# Mutating a nanobody against RecU

The target is the Holliday junction resolvase RecU from Bacillaceae.

Target sequence: MNKSLSKEMERKLNMAVKTSYANRGMALEDLIIFTNEIYRKKGLALVDKVATPWAVNYNHKTRKVFSAYPLEKSTVDFIGVSHGRAIAFEAKSTNIKTNFPLKNIREHQIQYLKTHRNQGGISFFIIEFTKQQEYYFVPIEKIYPWWKNSLTGGRKSIPYEWFPTHCDFITSGHGVPLDYLKSCGTVY

Starting nanobody, numbered sequentially: QVQLQESGGGLVQAGGSLRLSCAASGYTSSIDTMGWYRQAPGKEREFVAAIKRDGSTYYADSVKGRFTISRDNAKNTVYLQMNSLKPEDTAVYYCAAGDRVSRGFDYWGQGTQVTVSS

The predicted pose of the binder on its target:
Amino acid sequence: MNKSLSKEMERKLNMAVKTSYANRGMALEDLIIFTNEIYRKKGLALVDKVATPWAVNYNHKTRKVFSAYPLEKSTVDFIGVSHGRAIAFEAKSTNIKTNFPLKNIREHQIQYLKTHRNQGGISFFIIEFTKQQEYYFVPIEKIYPWWKNSLTGGRKSIPYEWFPTHCDFITSGHGVPLDYLKSCGTVY
Amino acid sequence: QVQLQESGGGLVQAGGSLRLSCAASGYTSSIDTMGWYRQAPGKEREFVAAIKRDGSTYYADSVKGRFTISRDNAKNTVYLQMNSLKPEDTAVYYCAAGDRVSRGFDYWGQGTQVTVSS
């Protein structure tokens, strides 16, 4: 029995493909993974990427998968520890020079990072502005008001100029190209 | 065992260019990452650039747009093209290499001096 995709399922699949192309983030994720490899080797941190789970649509008669779609994670992309401090963060990129769209942040990411922070963990976003080639360390407590206000009639994006004013700029340091642990306060 | 041999260092005026090379020899089949670090007097050794076997490249902010890393996998050689050199680029430049399995950098060269005069 072959199920054709419903209109809603086809829309979701098309949106997932479009989002994947539009929000690749692969260069930032690769940079973080490379940085984490060096952190591990130097004994500064153990931080791993959490995989995205997938669901499949399966035809039981033909015994074949005929489509797949990503599931929401209950966690964030990166989780680890540095010198006894728990670390959790999400990586986001934007090609927009003038602002960061808050739609790029999912509710489950906010809730995970808040709960993690409430347990004493270090919770943040690494936000890349690709046109400026800049990376910002954005603690959950600084980004949460923007996200919450966007749900109640506030702005739907954070102006670019807010980031250099209120957030640490991430540069090379401690032998890595993207030294986010400096802002975590777990390395000098 | 892996041995790394740097070459191409020297004295150059500000605004000039240099090309560093690093050849890996010995048991090189497991090498995934090759790269460059540098150390100026009185400073910590800092990351400059790296390239993986798949061609992915990484740069420190201070050298982006001025330095270009490349590699010849057949020769197990990594290159660093340094353009628009500044006095702040003066340092001993160390080649580094890392195993695919252990990740990070396991092997280091003896270093080559780069001096940029104003």

All structures and binding effects here are computational predictions, not laboratory measurements.

## 1. Tyr58Asn

Problem: The nanobody's Tyr58, in CDR2, rests against target Leu31 and Phe34. How does Tyr58Asn compare with the parent sequence, the best design so far?

Solution: It is predicted to underperform badly, and no reliable pose emerges. A small polar amide is probably a poor substitute for a ring on this hydrophobic patch.

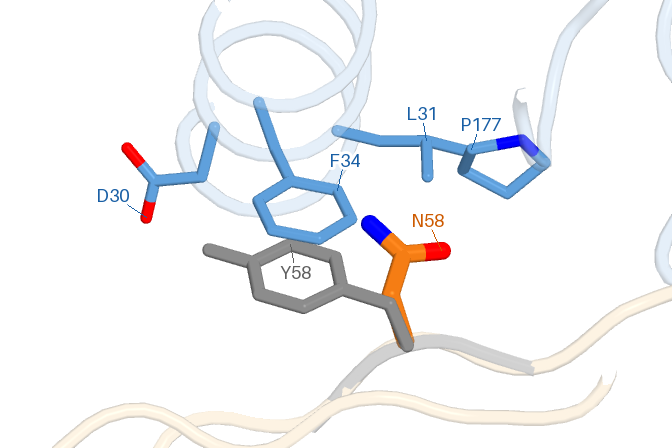
Tyr58Asn overlaid on the parent pose near target Leu31 and Phe34, with the old side chain gray, the new one orange and target residues blue. Here and below, any dashes link polar atoms that lie close in one sampled model; a bond that most other predictions lack is treated as absent in the text.

## 2. Ala50Val

Problem: Ala50, in CDR2, contacts target Phe34. Claim: Ala50Val makes a better binder. Agree or disagree?

Solution: Agree, it is predicted to bind better, and it becomes the parent sequence. Val50 only grazes target Met26 and Phe34, but the pose shifts. The nanobody's Lys52 and Ser56 reach target Met26, and Lys52 forms a salt bridge with target Asp30, while Thr33 and Phe47 give up contacts. The gain may come from this repositioning.

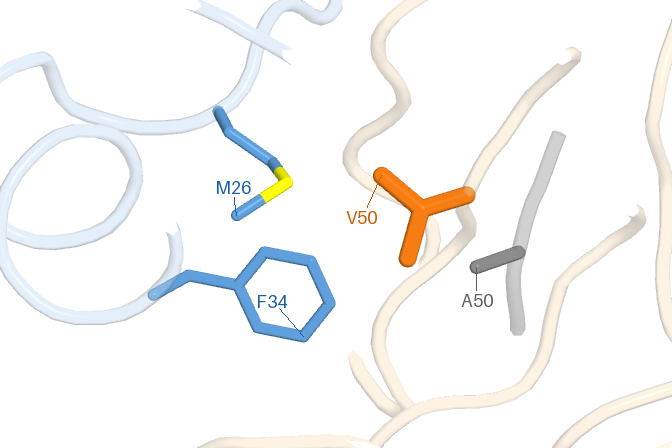
Ala50Val with target Met26 and Phe34.

## 3. Ser56Asp+Gly104Met

Problem: Ser56, in CDR2, lies against target Met26, and Gly104, in CDR3, brushes target Phe34 and Glu37. Is a colleague right that Ser56Asp+Gly104Met binds more poorly?

Solution: Yes, predicted binding is far worse, with no dependable pose. A charge beside methionine or added bulk in CDR3 could be responsible, but the pair cannot be separated.

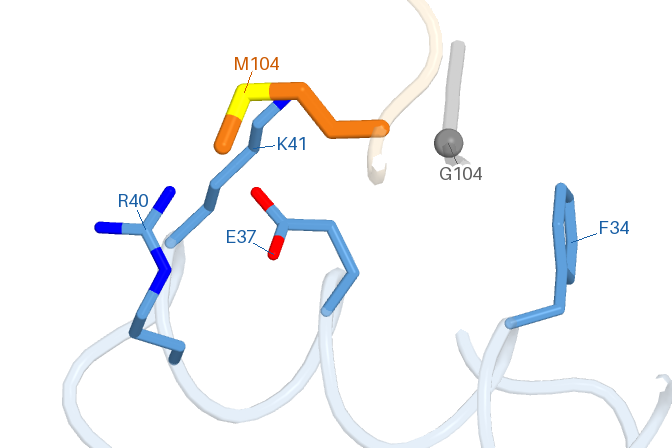
Gly104Met overlaid on the parent pose near target Phe34, Glu37 and Lys41.

## 4. Tyr58Val

Problem: Tyr58 now contacts target Leu31, Tyr135 and Pro177, and hydrogen-bonds to the Pro177 backbone. Would Tyr58Val be worth keeping?

Solution: No, predicted binding declines steeply, and the binder's placement becomes uncertain. Hydrophobicity alone seems insufficient, as valine lacks the ring's reach.

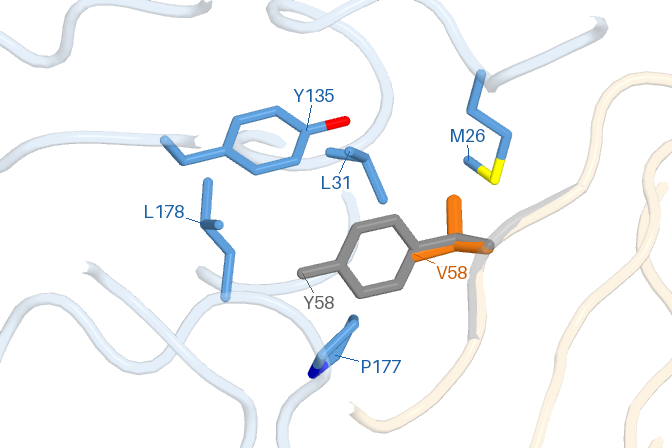
Tyr58Val overlaid on the parent pose near target Leu31, Tyr135 and Pro177.

## 5. Ser56His

Problem: Ser56 sits against target Met26. Does Ser56His gain or lose affinity?

Solution: It loses much of its predicted affinity and has no trustworthy pose. An imidazole ring may be too large this close to the target loop.

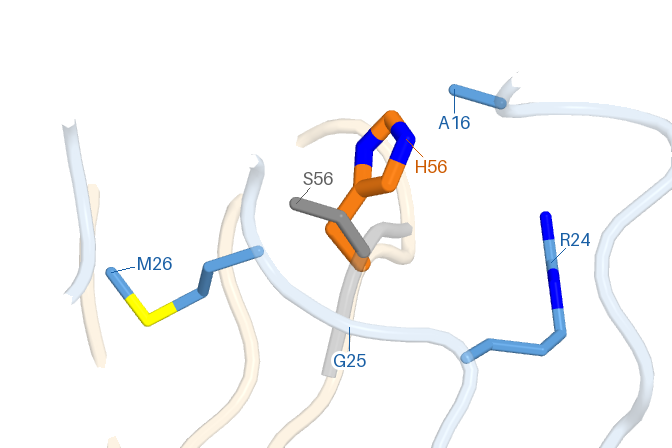
Ser56His with target Arg24, Gly25 and Met26.

## 6. Gly55Trp+Tyr58Val

Problem: Gly55, in CDR2, skims target Arg24, while Tyr58 spans target Leu31, Tyr135 and Pro177. Evaluate Gly55Trp+Tyr58Val against the parent sequence.

Solution: It is expected to underperform by a wide margin. Trp55 makes only glancing contact with target Ala22 and Arg24. Val58 touches target Met26, Leu31 and Pro177, but loses Tyr135 and the hydrogen bond. Tyr58Val alone was already costly, and tryptophan does not rescue it.

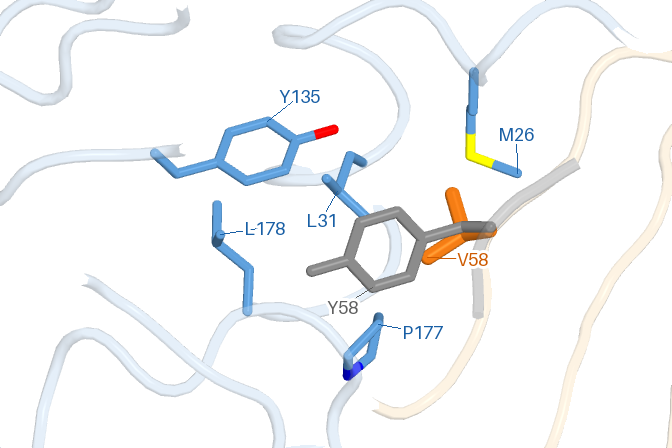
Tyr58Val with target Met26, Leu31, Tyr135 and Pro177.

## 7. Arg103Asn

Problem: Arg103, in CDR3, leans on target Ile33. Claim: Arg103Asn improves binding. Agree or disagree?

Solution: Disagree; it is predicted to bind far worse, without a settled pose. Arginine's length, or its charge near target Glu37, may matter, though one contact hardly explains so large a loss.

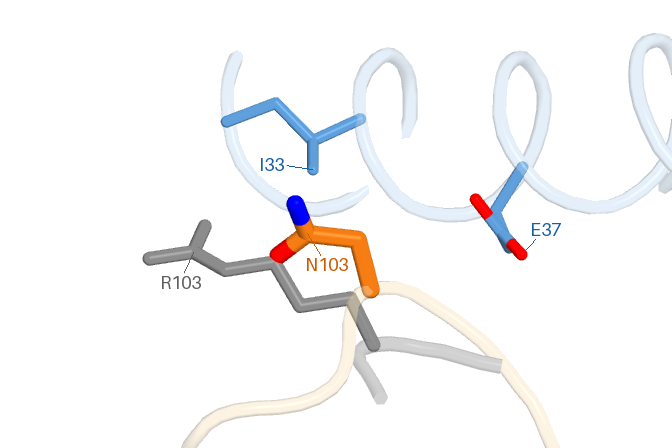
Arg103Asn with target Ile33 and Glu37.

## 8. Tyr58Phe

Problem: Tyr58 lies against target Leu31, Tyr135 and Pro177, with a hydrogen bond to the Pro177 backbone. Is a colleague right that Tyr58Phe weakens binding?

Solution: No, it is predicted to bind more strongly and is carried forward. Phe58 keeps all three neighbors without the hydrogen bond, and the nanobody's Thr33 regains target Phe34. The ring appears to be what counts, and the hydroxyl may not repay the cost of burying it.

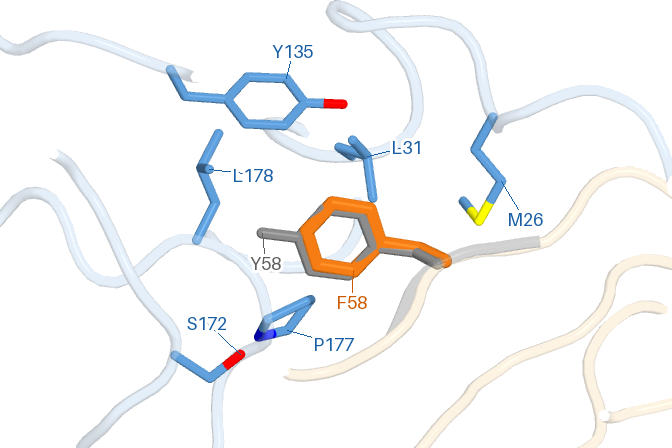
Tyr58Phe with target Leu31, Tyr135 and Pro177.

## 9. Phe105Tyr

Problem: Phe105, in CDR3, contacts target Phe34. Would Phe105Tyr be worth adopting?

Solution: No, modelled binding declines. Tyr105 retains that contact and its backbone hydrogen-bonds to target Lys41, so the contacts do not explain the loss. Perhaps a hydroxyl is unwelcome on this nonpolar surface.

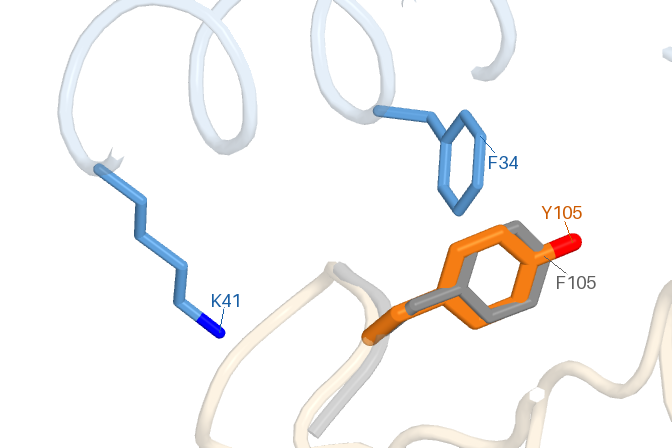
Phe105Tyr with target Phe34 and Lys41.

## 10. Arg103Tyr+Gly104Leu

Problem: Arg103 touches target Ile33, and Gly104 lightly meets target Phe34, Glu37 and Lys41. Does Arg103Tyr+Gly104Leu gain or lose affinity?

Solution: It loses predicted affinity. Tyr103 covers target Ile33 and Phe34, and Leu104 meets target Glu37 and Ile38. However, the nanobody's Asp106 loses its salt bridge to target Lys41, and Thr33 leaves target Phe34. These losses may outweigh the added packing.

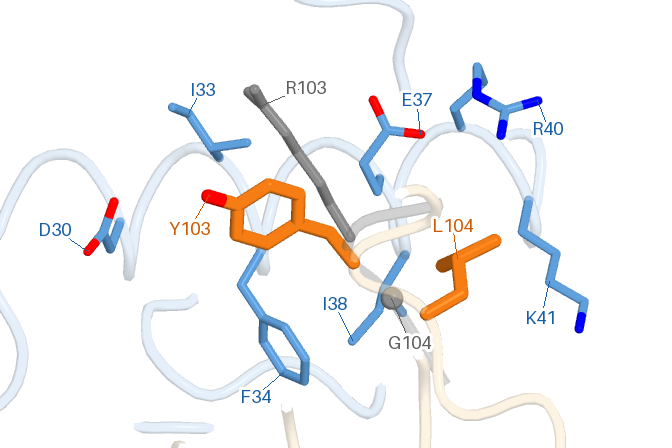
Arg103Tyr+Gly104Leu with target Ile33, Phe34, Glu37, Ile38 and Lys41.

## 11. Ser56Ile+Phe58Tyr

Problem: Ser56 contacts target Arg24 and Met26, and Phe58 contacts target Leu31, Tyr135 and Pro177. How does Ser56Ile+Phe58Tyr compare with the parent sequence?

Solution: It is predicted to fall far short, and no convincing pose is found. Restoring tyrosine undoes an earlier gain, but Tyr58 did support a pose before, so crowding by isoleucine probably contributes.

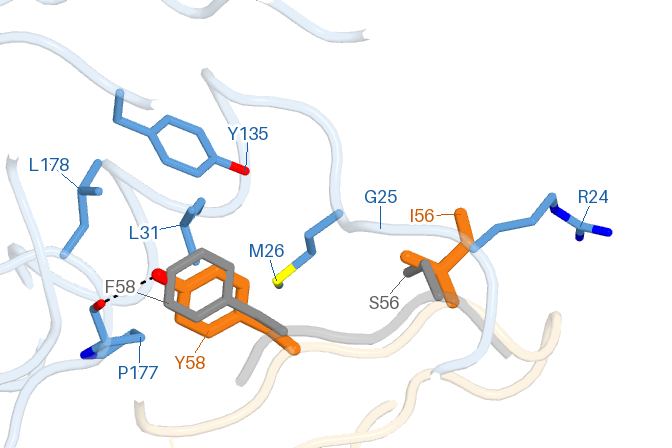
Ser56Ile+Phe58Tyr with target Arg24, Met26, Leu31, Tyr135 and Pro177.

## 12. Thr57Met

Problem: The backbone of Thr57, in CDR2, hydrogen-bonds to the backbones of target Arg24 and Met26. Claim: Thr57Met binds better. Agree or disagree?

Solution: Disagree; predicted binding is about equal, so the parent sequence stays. Met57 keeps the Met26 bond but not the Arg24 one. A position that binds through its main chain plausibly tolerates different side chains.

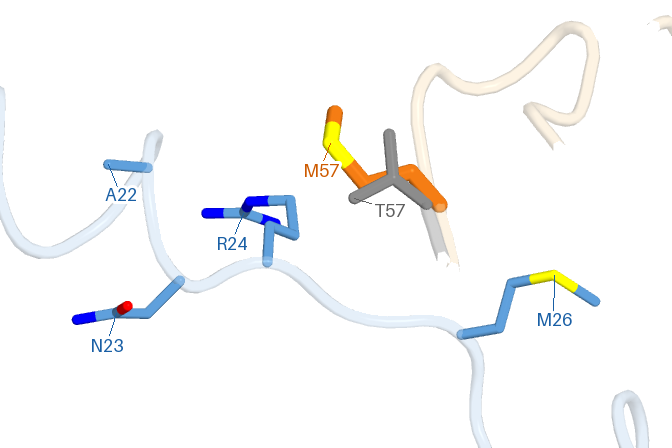
Thr57Met with target Arg24 and Met26.

## 13. Phe58Val+Phe105Arg

Problem: Phe58 covers target Leu31, Tyr135 and Pro177, and Phe105 meets target Phe34. Is a colleague right that Phe58Val+Phe105Arg binds more poorly?

Solution: Yes, it is computed to be far weaker, with no reliable placement. Two rings leave hydrophobic surfaces at once. Val58 has fared badly before, so arginine's share is unknown.

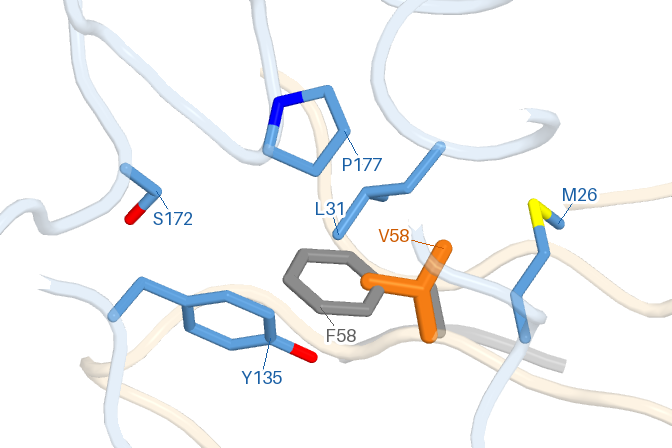
Phe58Val with target Leu31, Tyr135 and Pro177.

## 14. Thr57Gly+Gly104Pro

Problem: Thr57 pairs with the backbone of target Arg24 and Met26, while Gly104 grazes target Phe34, Glu37 and Lys41. Would Thr57Gly+Gly104Pro be worth keeping?

Solution: Yes, predicted binding improves, and both mutations enter the parent sequence. Gly57 preserves both backbone bonds. Pro104 settles against target Phe34 and Glu37, and its backbone hydrogen-bonds to target Lys41. The nanobody's Ile51 gains target Ala22, while Arg103 leaves target Ile33. Proline may stiffen CDR3 usefully, though neither mutation is tested alone.

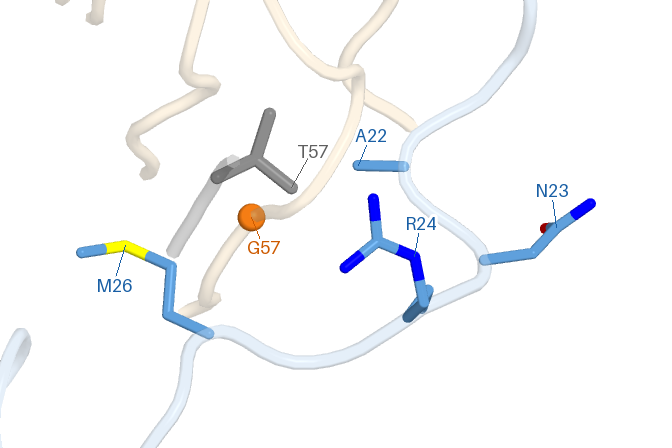
Thr57Gly with target Ala22, Arg24 and Met26.

## 15. Gly55Glu+Gly57Trp

Problem: Gly55 brushes target Tyr21, Ala22 and Arg24, and Gly57 makes backbone bonds to target Arg24 and Met26. Does Gly55Glu+Gly57Trp gain or lose affinity?

Solution: It gains predicted affinity and becomes the parent sequence. Trp57 keeps both bonds, spreads across target Asn23, Arg24, Gly25 and Gln133, and adds hydrogen bonds to Asn23 and the Arg24 backbone. Glu55 only skims target Arg24, and the nanobody's Ile51, Asp54 and Tyr59 lose contacts with this loop. The broad indole surface is a plausible explanation, but its effect is not isolated.

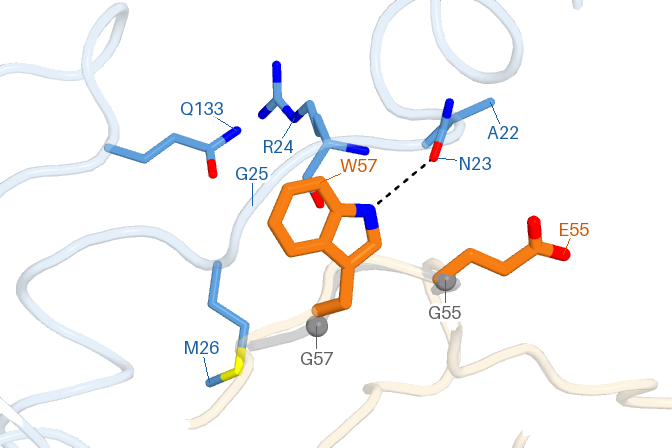
Gly55Glu+Gly57Trp with target Asn23, Arg24, Gly25, Met26 and Gln133.

## 16. Ser56Tyr

Problem: Ser56 nestles against target Arg24 and Met26. Evaluate Ser56Tyr against the parent sequence.

Solution: It is predicted to underperform greatly. Tyr56 keeps target Met26 but loses Arg24, and the nanobody's Lys52 loses target Met26. New contacts from Trp57 to target Ala22 and Asp61 to target Phe169 do not compensate. Again, there seems to be little room at position 56.

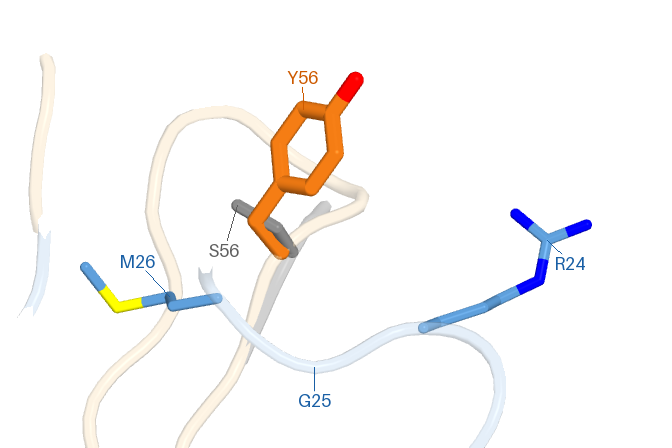
Ser56Tyr, with the parent overlaid on the new pose, near target Arg24, Gly25 and Met26.

## What the predictions favor

The best design is mutant 15, carrying Ala50Val+Gly55Glu+Thr57Trp+Tyr58Phe+Gly104Pro. It is predicted to bind far better than the starting nanobody, with a confidently modelled interface.

Final sequence: QVQLQESGGGLVQAGGSLRLSCAASGYTSSIDTMGWYRQAPGKEREFVAVIKRDESWFYADSVKGRFTISRDNAKNTVYLQMNSLKPEDTAVYYCAAGDRVSRPFDYWGQGTQVTVSS

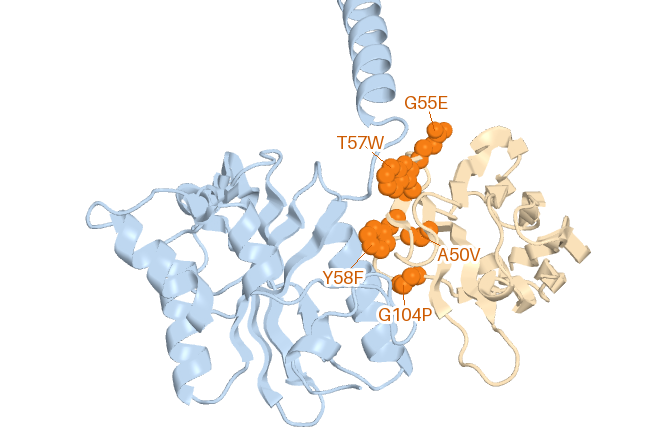
The final complex, with the target pale blue, the nanobody pale orange and mutated side chains as orange spheres.

In CDR2, the predictions favor phenylalanine at 58 against target Leu31, Tyr135 and Pro177, and a small serine at 56. Position 57 pairs with the backbone of target Arg24 and Met26 and accepts varied side chains, including the tryptophan that arrived with Glu55. Valine at 50 suits a pose in which Lys52 bridges to target Asp30.

In CDR3, they favor nonpolar Val101, Pro104 and Phe105 around target Phe34, with Asp106 paired to target Lys41. Framework Tyr37 and Phe47 rest on the target loop from Gly175 to Pro177.

The predictions argue against enlarging Ser56, removing the ring at 58, adding a hydroxyl to Phe58 or Phe105, and replacing Arg103 with asparagine.